# Tuning a nanobody against a Prevotella quinol monooxygenase

The surface covered by this nanobody had two parts: a helical region, where hydrophobic side chains lay among charged ones, and a neighbouring loop that ran into a strand. It belonged to a putative quinol monooxygenase from Prevotella.

Target sequence: MIRLNVFFEVKDAAQTAEIKGLCQELVEKSLKDNGNVAYDYFVSGTREGVMMICETWQNEEVLKAHMAAEHFTTLVPKIEALTKNGLKLEQFAF

Starting nanobody: EVQLVESGGGLVQPGGSLRLSCAASGFSLMLYYMSWVRQAPGKGLEWIGRIGLAGTAHYNPSLQSLVTISRDNSKNTLYLQMNSLRAEDTATYYCARNDRGNLDGMDYWGQGTTVTVSS

A model of the two together, with the target as the first chain:
């Protein structure tokens, strides 16, 4: 299995509601992707503007298919544009 | 081990086009921001652009009309398409892996491929 922890910071606090809406749509659609085990987003309880998406995938092939899916290619660039420094991915195989 | 190997460089006439390849091994290219950087003879490094996780590229504004960055995740390969080449585009071209979460930092570099634009 593959675990991804995806950290990012909101560029402008006024855009927090917008980035949360994009994350919610991404979660709802990604939970339906073949081989998804877990997918959700979180807001830091202690660091303002810090967010995280947690994902678990059965294998690399289903992760590749997810990253090619319409909801990924549509929503992820919009999320990235609202962040200070893009997405920081931590990858674990287990 | 992480490796990046550029290819496709060579001699090209002004106004010509060239596609460079960067074969990655030891990691999944799709999980990283990837950059192209060039260095003209006797000059410093010039950032060309970066491809994001969804395949969307961001470019140096001065080069945007001349270049296109793409990738093929099934081949673990990054591409740089260059069009309307000029003598000033003569340089060594490098692909680099961006450090995770640091869009300006790069942790692995290829050896480079040399492009010469001359009539």
């Amino acid at each position: 299995m593959i675990r991804l922890n995806v950290f990012f910071e909101v560029k402008d606090a006024a855009q927090t509601a917008e980035i949360k809406g994009l994350c919610q749509e991404l979660v709802e659609k990604s939970l339906k992707d073949n081989g998804n085990v877990a997918y959700d987003y979180f807001v830091s309880g202690t660091r303002e503007g810090v967010m995280m998406i947690c994902e678990t995938w059965q294998n690399e092939e289903v992760l590749k298919a997810h990253m090619a899916a319409e909801h990924f290619t549509t929503l992820v660039p919009k999320i990235e544009a609202l962040t200070k420094n893009g997405l920081k991915l931590e990858q674990f195989a287990f | 081990e992480v490796q990046l190997v550029e290819s496709g460089g060579g001699l090209v006439q002004p106004g010509g086009s060239l596609r460079l390849s960067c074969a990655a091994s030891g990691f999944s290219l799709m999980l990283y921001y990837m950059s192209w950087v060039r260095q003209a003879p006797g000059k410093g490094l010039e950032w060309i652009g970066r491809i994001g996780l969804a395949g969307t590229a961001h470019y140096n504004p001065s080069l945007q009309s001349l270049v296109t960055i793409s990738r093929d995740n099934s081949k673990n390969t990054l591409y740089l398409q260059m069009n309307s080449l000029r003598a000033e585009d003569t340089a060594t071209y490098y692909c680099a892996r961006n450090d995770r979460g640091n869009l300006d930092g790069m942790d692995y570099w290829g050896q480079g491929t040399t492009v010469t634009v001359s009539s």

Every structure and every effect on binding described here came from computation, not experiment. Residues are numbered sequentially along each chain, without an antibody scheme.

In the starting nanobody, the first binding loop, CDR1, reached from the target's helical E60 across to its L87. CDR2 lay against hydrophobic target residues, including F72, V76 and L89, and CDR3 touched the target's loop at N85.

## 1. M30→E, A54→V, G101→Y

In CDR1, M30 rested against the target's L63, K64 and M67. A54 in CDR2 met the target's F72, V76 and P77, and G101 in CDR3 skimmed the loop and strand. With all three replaced, the nanobody was expected to be a far weaker binder, and it could not be placed reliably on the target. Charge at position 30 or crowding at the two small residues may have been responsible. The starting design was kept.

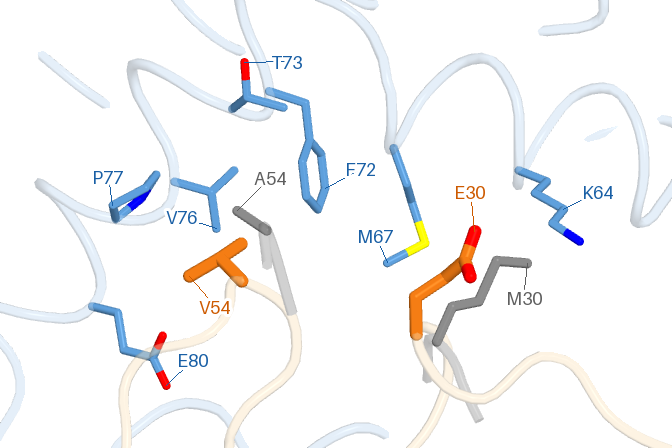
A54→V and M30→E near the target's K64, M67, F72 and V76, with old side chains in gray, new ones in orange and target residues in blue. Throughout, dashed lines are the polar contacts of just the one model drawn; the text counts only contacts that most of the models share.

## 2. M30→F, Y33→V, T56→I

This step changed M30 along with Y33, a CDR1 residue that hydrogen-bonded to the target's E80 and L87 backbone, and T56 in CDR2, which grazed the target's P77. The substitutions were expected to reduce affinity sharply. No dependable model of the complex emerged. Valine can make neither of tyrosine's side-chain hydrogen bonds, which made Y33→V a plausible cause.

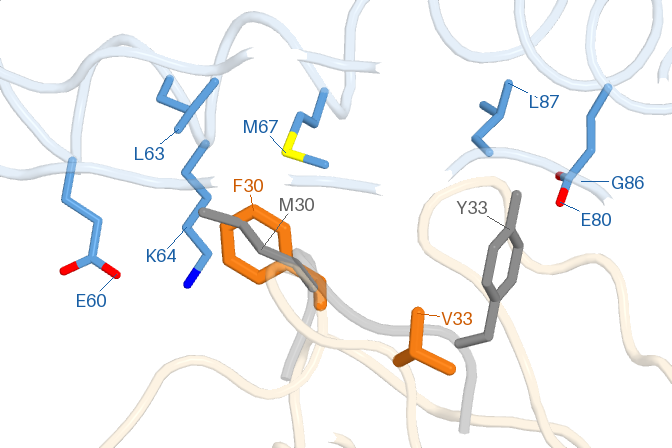
M30→F and Y33→V with the target's L63, M67, E80 and L87.

## 3. M30→F, T56→N, R100→L

M30 on the helix and T56 near the target's P77 were replaced together with R100, a CDR3 residue that brushed the target's strand from K88 to Q91. The result was expected to be a stronger binder and became the best design so far.

F30 kept methionine's contacts and added the target's E60. N56 settled against the target's P77 and hydrogen-bonded to E80, while L100 leaned on the target's K88. A broad ring across the helix and an amide donating to glutamate both looked useful, though no single substitution could take the credit.

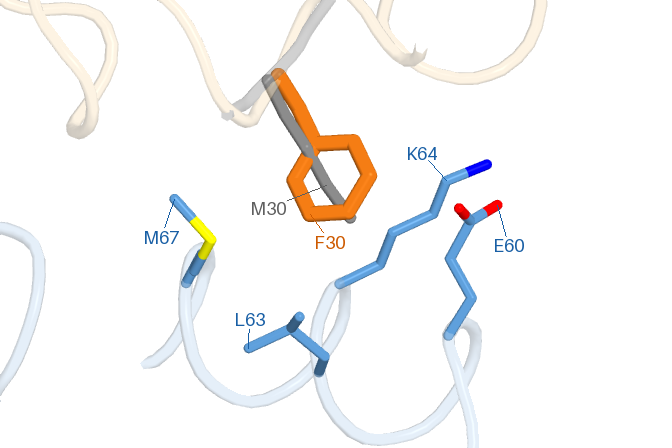
M30→F beside the target's E60, L63, K64 and M67.

## 4. Y33→N, G101→S, L103→F

Y33 still bridged the target's E80 and L87. In CDR3, G101 made only light contact and L103 lay against the target's N85. Changing all three was expected to reduce affinity greatly, and left the nanobody's position uncertain. Asparagine can form hydrogen bonds, but it was probably too short to span tyrosine's two partners.

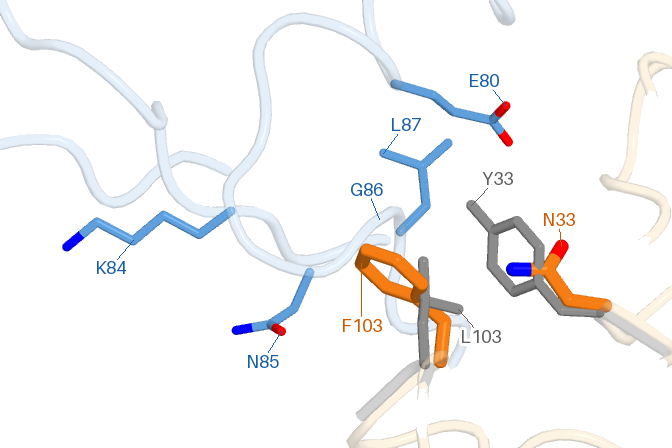
L103→F and Y33→N, overlaid on the earlier design's pose, near the target's E80, N85 and L87.

## 5. F30→V, A54→F, L100→D

F30 covered the helix around the target's L63, A54 sat against its F72, T73 and P77, and L100 touched its K88. This variant was expected to be a much weaker binder. There were no trustworthy contacts to inspect, but valine may have covered too little of the helix, and phenylalanine may not have fitted in alanine's space.

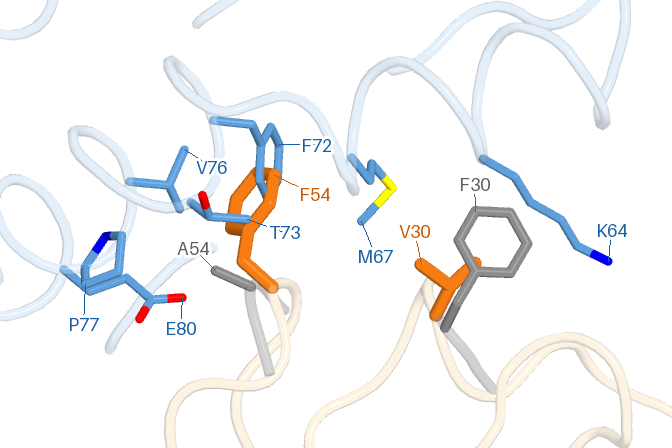
A54→F and F30→V, overlaid on the earlier design's pose, with the target's K64, M67, F72 and P77.

## 6. F30→H, N56→F, L100→H

These substitutions replaced the ring on the helix, the asparagine bonded to the target's E80 and the leucine on its K88. Together they were expected to reduce affinity.

H30 gained a hydrogen bond to the target's E60 but lost L63, and H100 bonded to the target's L89 backbone. F56 found no lasting partner. The new polar contacts apparently did not repay what was lost at positions 30 and 56.

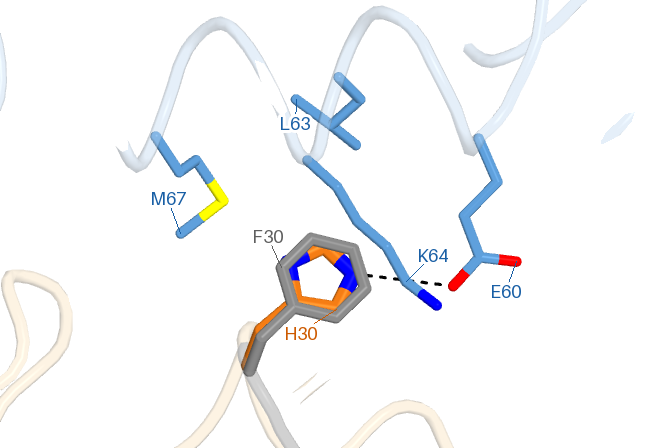
F30→H against the target's E60, L63, K64 and M67.

## 7. N56→S, G101→K

N56 held the target's P77 and E80, while G101 lay at the fringe of its N85, L87 and K88. The pair of substitutions was expected to make a far weaker binder.

The shorter S56 lost the hydrogen bond and scarcely reached P77. K101 only grazed the target's K88, and the binder's L100 and L103 lost their contacts with K88 and N85, respectively. Both the missing bond and the meeting of two positive charges could have contributed.

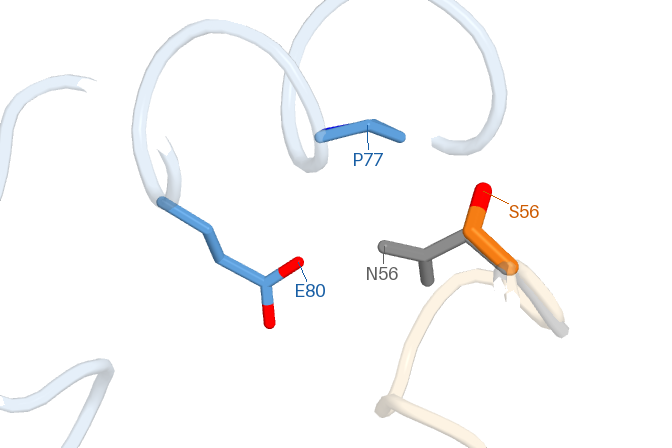
N56→S next to the target's P77 and E80.

## 8. L53→D, L103→F

L53 in CDR2 nestled among the target's F72, L87 and L89, and L103 touched its N85. A large drop in affinity was expected, and no binding arrangement could be assigned with confidence. Aspartate was the likelier problem, since burying a charge among hydrophobic residues strips away its water without supplying a partner.

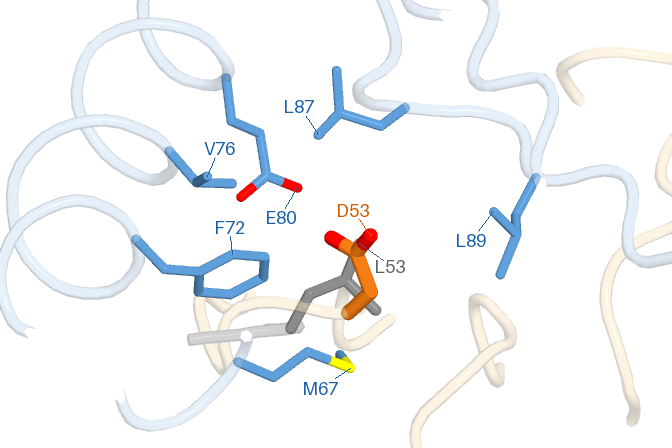
L53→D among the target's M67, F72, L87 and L89.

## 9. F30→W, N56→M

F30 spanned the target's E60, L63, K64 and M67, and N56 engaged its P77 and E80. Enlarging both was expected to reduce affinity severely. W30 touched the same residues as phenylalanine had, whereas M56 made no consistent contact. That pointed to the loss of asparagine, although a poorer fit for tryptophan could not be excluded.

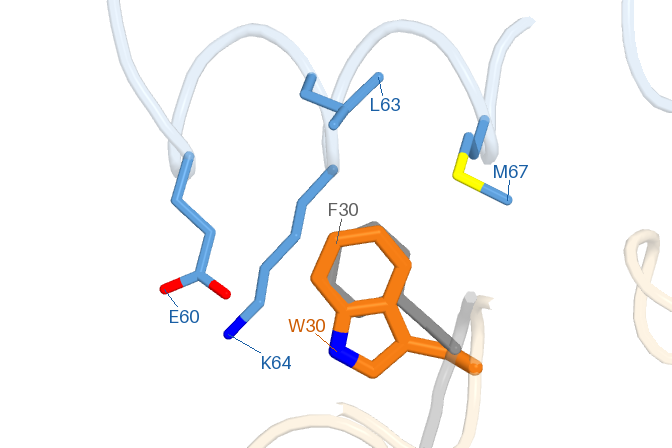
F30→W with the target's E60, L63, K64 and M67.

## 10. L100→R, G101→L

Here L100, which rested on the target's K88, reverted to arginine, and its lightly engaged neighbour G101 became leucine. The combination was expected to enhance affinity and was carried forward as the best design so far.

R100 now lay against the target's L89, formed a backbone-to-backbone hydrogen bond with it, and also bonded to Q91. L101 merely skimmed the target's K88 and E90, while the binder's L53 traded the target's L89 for M67. Arginine had hardly engaged the strand in the starting design, so replacing the flexible glycine may have helped position CDR3.

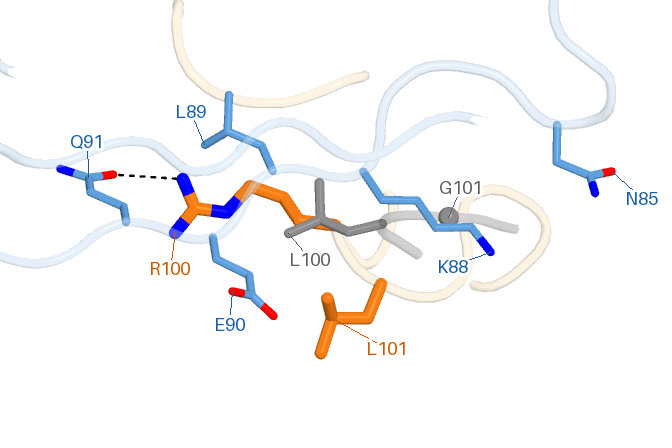
L100→R and G101→L along the target's K88, L89, E90 and Q91.

## 11. L31→F, R100→N, L101→N

L31 in CDR1 touched the target's L63 and M67, R100 gripped the strand, and L101 sat at its margin. The new variant was expected to be a much weaker binder.

F31 reached the target's L4 and Q91 but left M67. N100 hydrogen-bonded to the target's L89 backbone, yet lacked arginine's packing and its bond to Q91. The binder's L53 also lost M67, suggesting a poorer fit on both helix and strand.

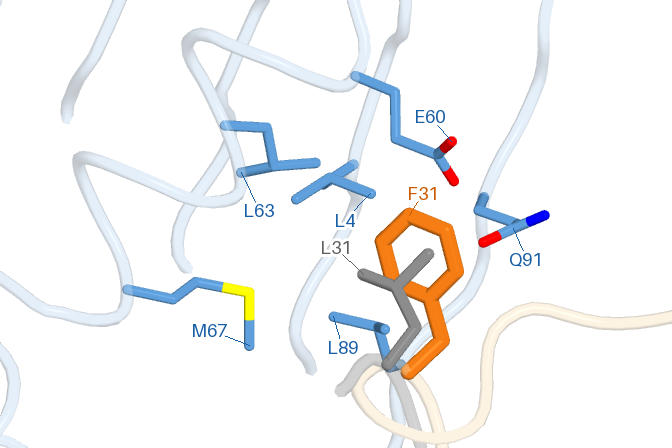
L31→F near the target's L4, L63, M67 and Q91.

## 12. F30→E, L31→R, H58→Y

F30 and L31 shared the target's L63 and M67, and H58 in CDR2 lay just within reach of its E80. These substitutions were expected to cut affinity steeply, and the modelled complex was unreliable. Two charged side chains were probably poor cover for the hydrophobic face of the helix, and the target's E60 may have repelled the new glutamate.

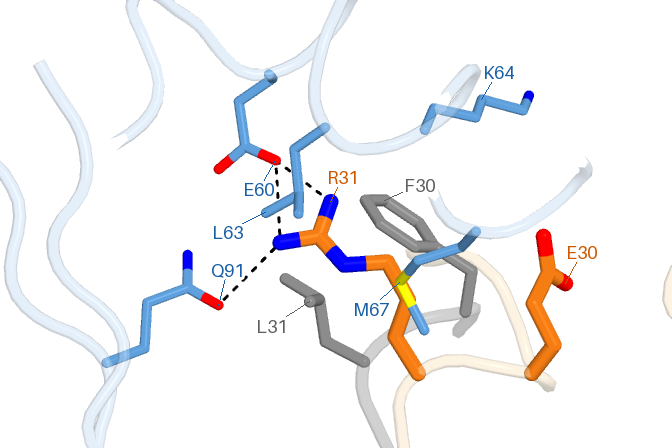
L31→R and F30→E by the target's E60, L63, K64 and M67.

## 13. S28→P, G105→A

S28 in CDR1 hydrogen-bonded to the target's E60, while G105 in CDR3 had no regular partner. Predicted affinity was about the same, and the step 10 design was retained.

P28 lost the bond and A105 stayed out of contact, but a backbone hydrogen bond appeared between the binder's N73 and the target's K64. Either the serine's bond mattered little or the new one offset its loss.

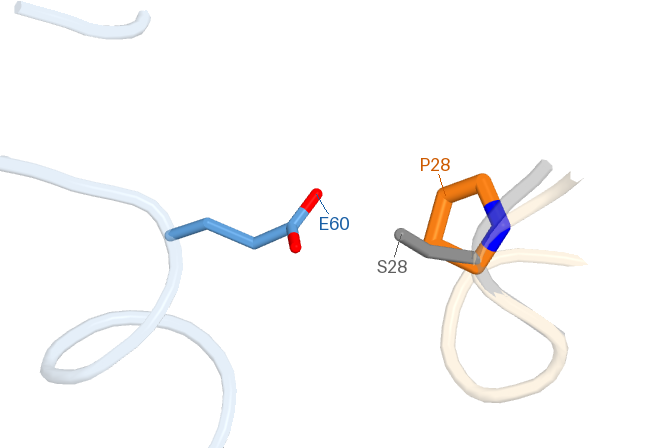
S28→P beside the target's E60.

## 14. A57→T, H58→N

In CDR2, A57 made no sustained contact and H58 only brushed the target's E80. Replacing them was expected to leave affinity essentially unchanged, and neither substitution was kept. T57 and N58 were just as peripheral, which probably explained the tolerance, although the binder's Y33 lost its packing against the target's L87.

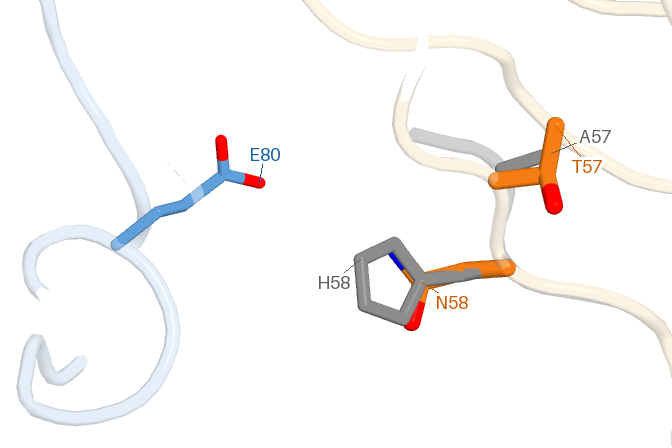
H58→N and A57→T with the target's E80.

## 15. L53→D, R100→L

L53 now sat among the target's M67, F72 and L87, and R100 held its L89 and Q91. With both changed, the nanobody was expected to be a far weaker binder and had no convincing placement. Leucine at position 100 had been compatible with the interface in step 3, so suspicion again fell mainly on a buried aspartate.

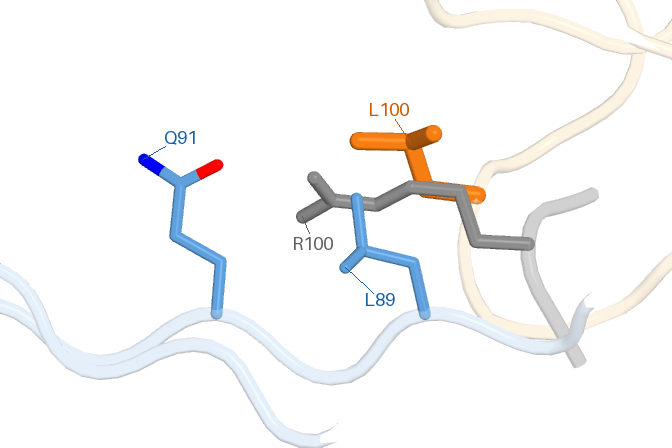
R100→L next to the target's L89 and Q91.

## 16. L53→I, N56→Y, R100→S

This step altered L53 in the hydrophobic patch, N56 at the target's P77 and E80, and R100 on the strand. It was expected to reduce affinity by a wide margin.

I53 touched the target's M67 and L89 but lost F72 and L87. Y56 lay against the target's E80 and A81 without a hydrogen bond, and S100 retained only the backbone bond to L89. All three remained in contact, but seemingly made less useful interactions.

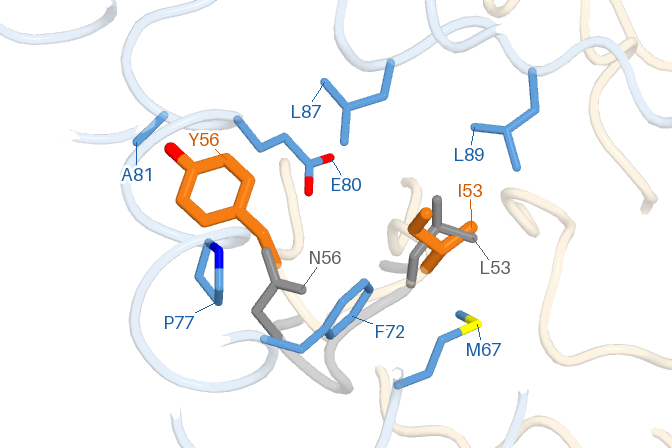
L53→I and N56→Y among the target's M67, F72, E80, A81 and L89.

## 17. Y33→N, L53→F, A54→V

Y33 linked the target's E80 and L87, while L53 and A54 flanked its F72. The variant was expected to be a much weaker binder, and its position on the target was unresolved. Larger side chains may have overfilled the hydrophobic patch just as the tyrosine anchor was removed.

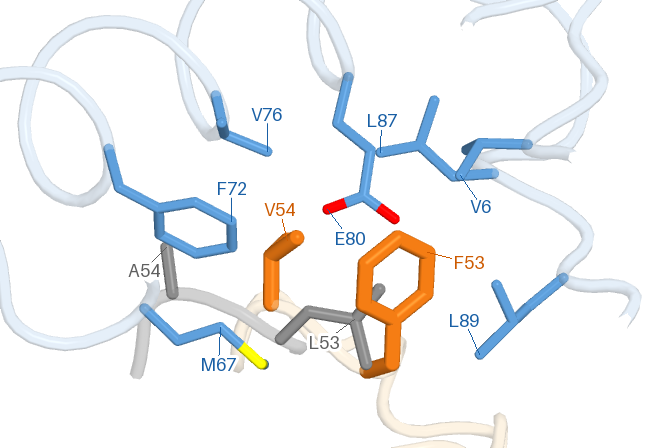
L53→F and A54→V with the target's M67, F72, V76 and L87.

## 18. F30→Y, L53→V, L103→N

F30 lay across the helix, L53 touched the target's M67, F72 and L87, and L103 rested on its G86. These substitutions were expected to lower affinity greatly.

Y30 hydrogen-bonded to the target's E60 and Q91 but lost L63. V53 gave up the target's M67 and L87, N103 fell out of contact, and the binder's R100 let go of the target's L89. Even a new salt bridge from the binder's D99 to the target's K88 apparently could not make up for those losses.

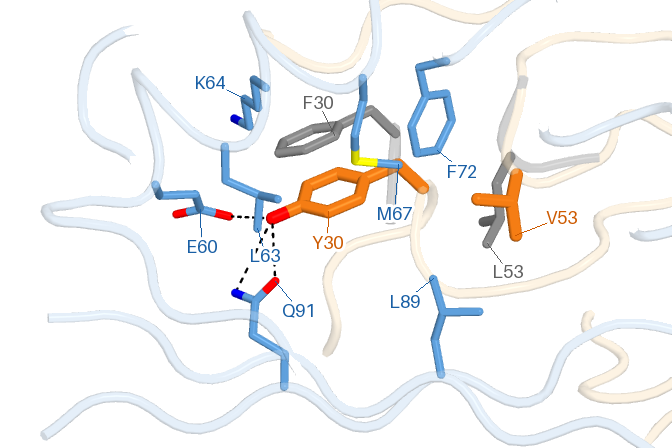
F30→Y and L53→V near the target's E60, M67, F72, L89 and Q91.

## What this target wants from a binder

The best design overall came from step 10 and was expected to be a far stronger binder than the starting nanobody. It carried M30→F, T56→N and G101→L, with R100 restored.

Final sequence: EVQLVESGGGLVQPGGSLRLSCAASGFSLFLYYMSWVRQAPGKGLEWIGRIGLAGNAHYNPSLQSLVTISRDNSKNTLYLQMNSLRAEDTATYYCARNDRLNLDGMDYWGQGTTVTVSS

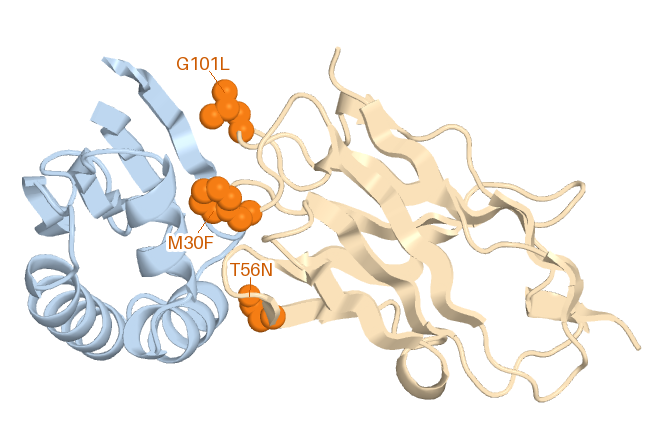
The final complex, with the target in pale blue, the nanobody in pale orange and side chains that differ from the start as orange spheres.

The predictions favored closely fitted hydrophobic side chains: phenylalanine at binder position 30 and leucine at 31 over the target's L63 and M67, leucine at 53 among its M67, F72 and L87, and a small alanine at 54 against its V76 and P77.

They also favored polar groups with suitable reach. The binder's Y33 and N56 both hydrogen-bonded to the target's E80, and R100, with leucine beside it, engaged the target's strand at L89 and Q91. Binder positions 28, 57, 58 and 105 tolerated the substitutions tried.

The predictions disfavored variants that put charge at binder positions 30, 31 or 53, added bulk at 54, or gave up Y33 or N56. Because substitutions always came in groups, these preferences remained inferences, but extra hydrogen bonds did not rescue the designs that sacrificed this core of contacts.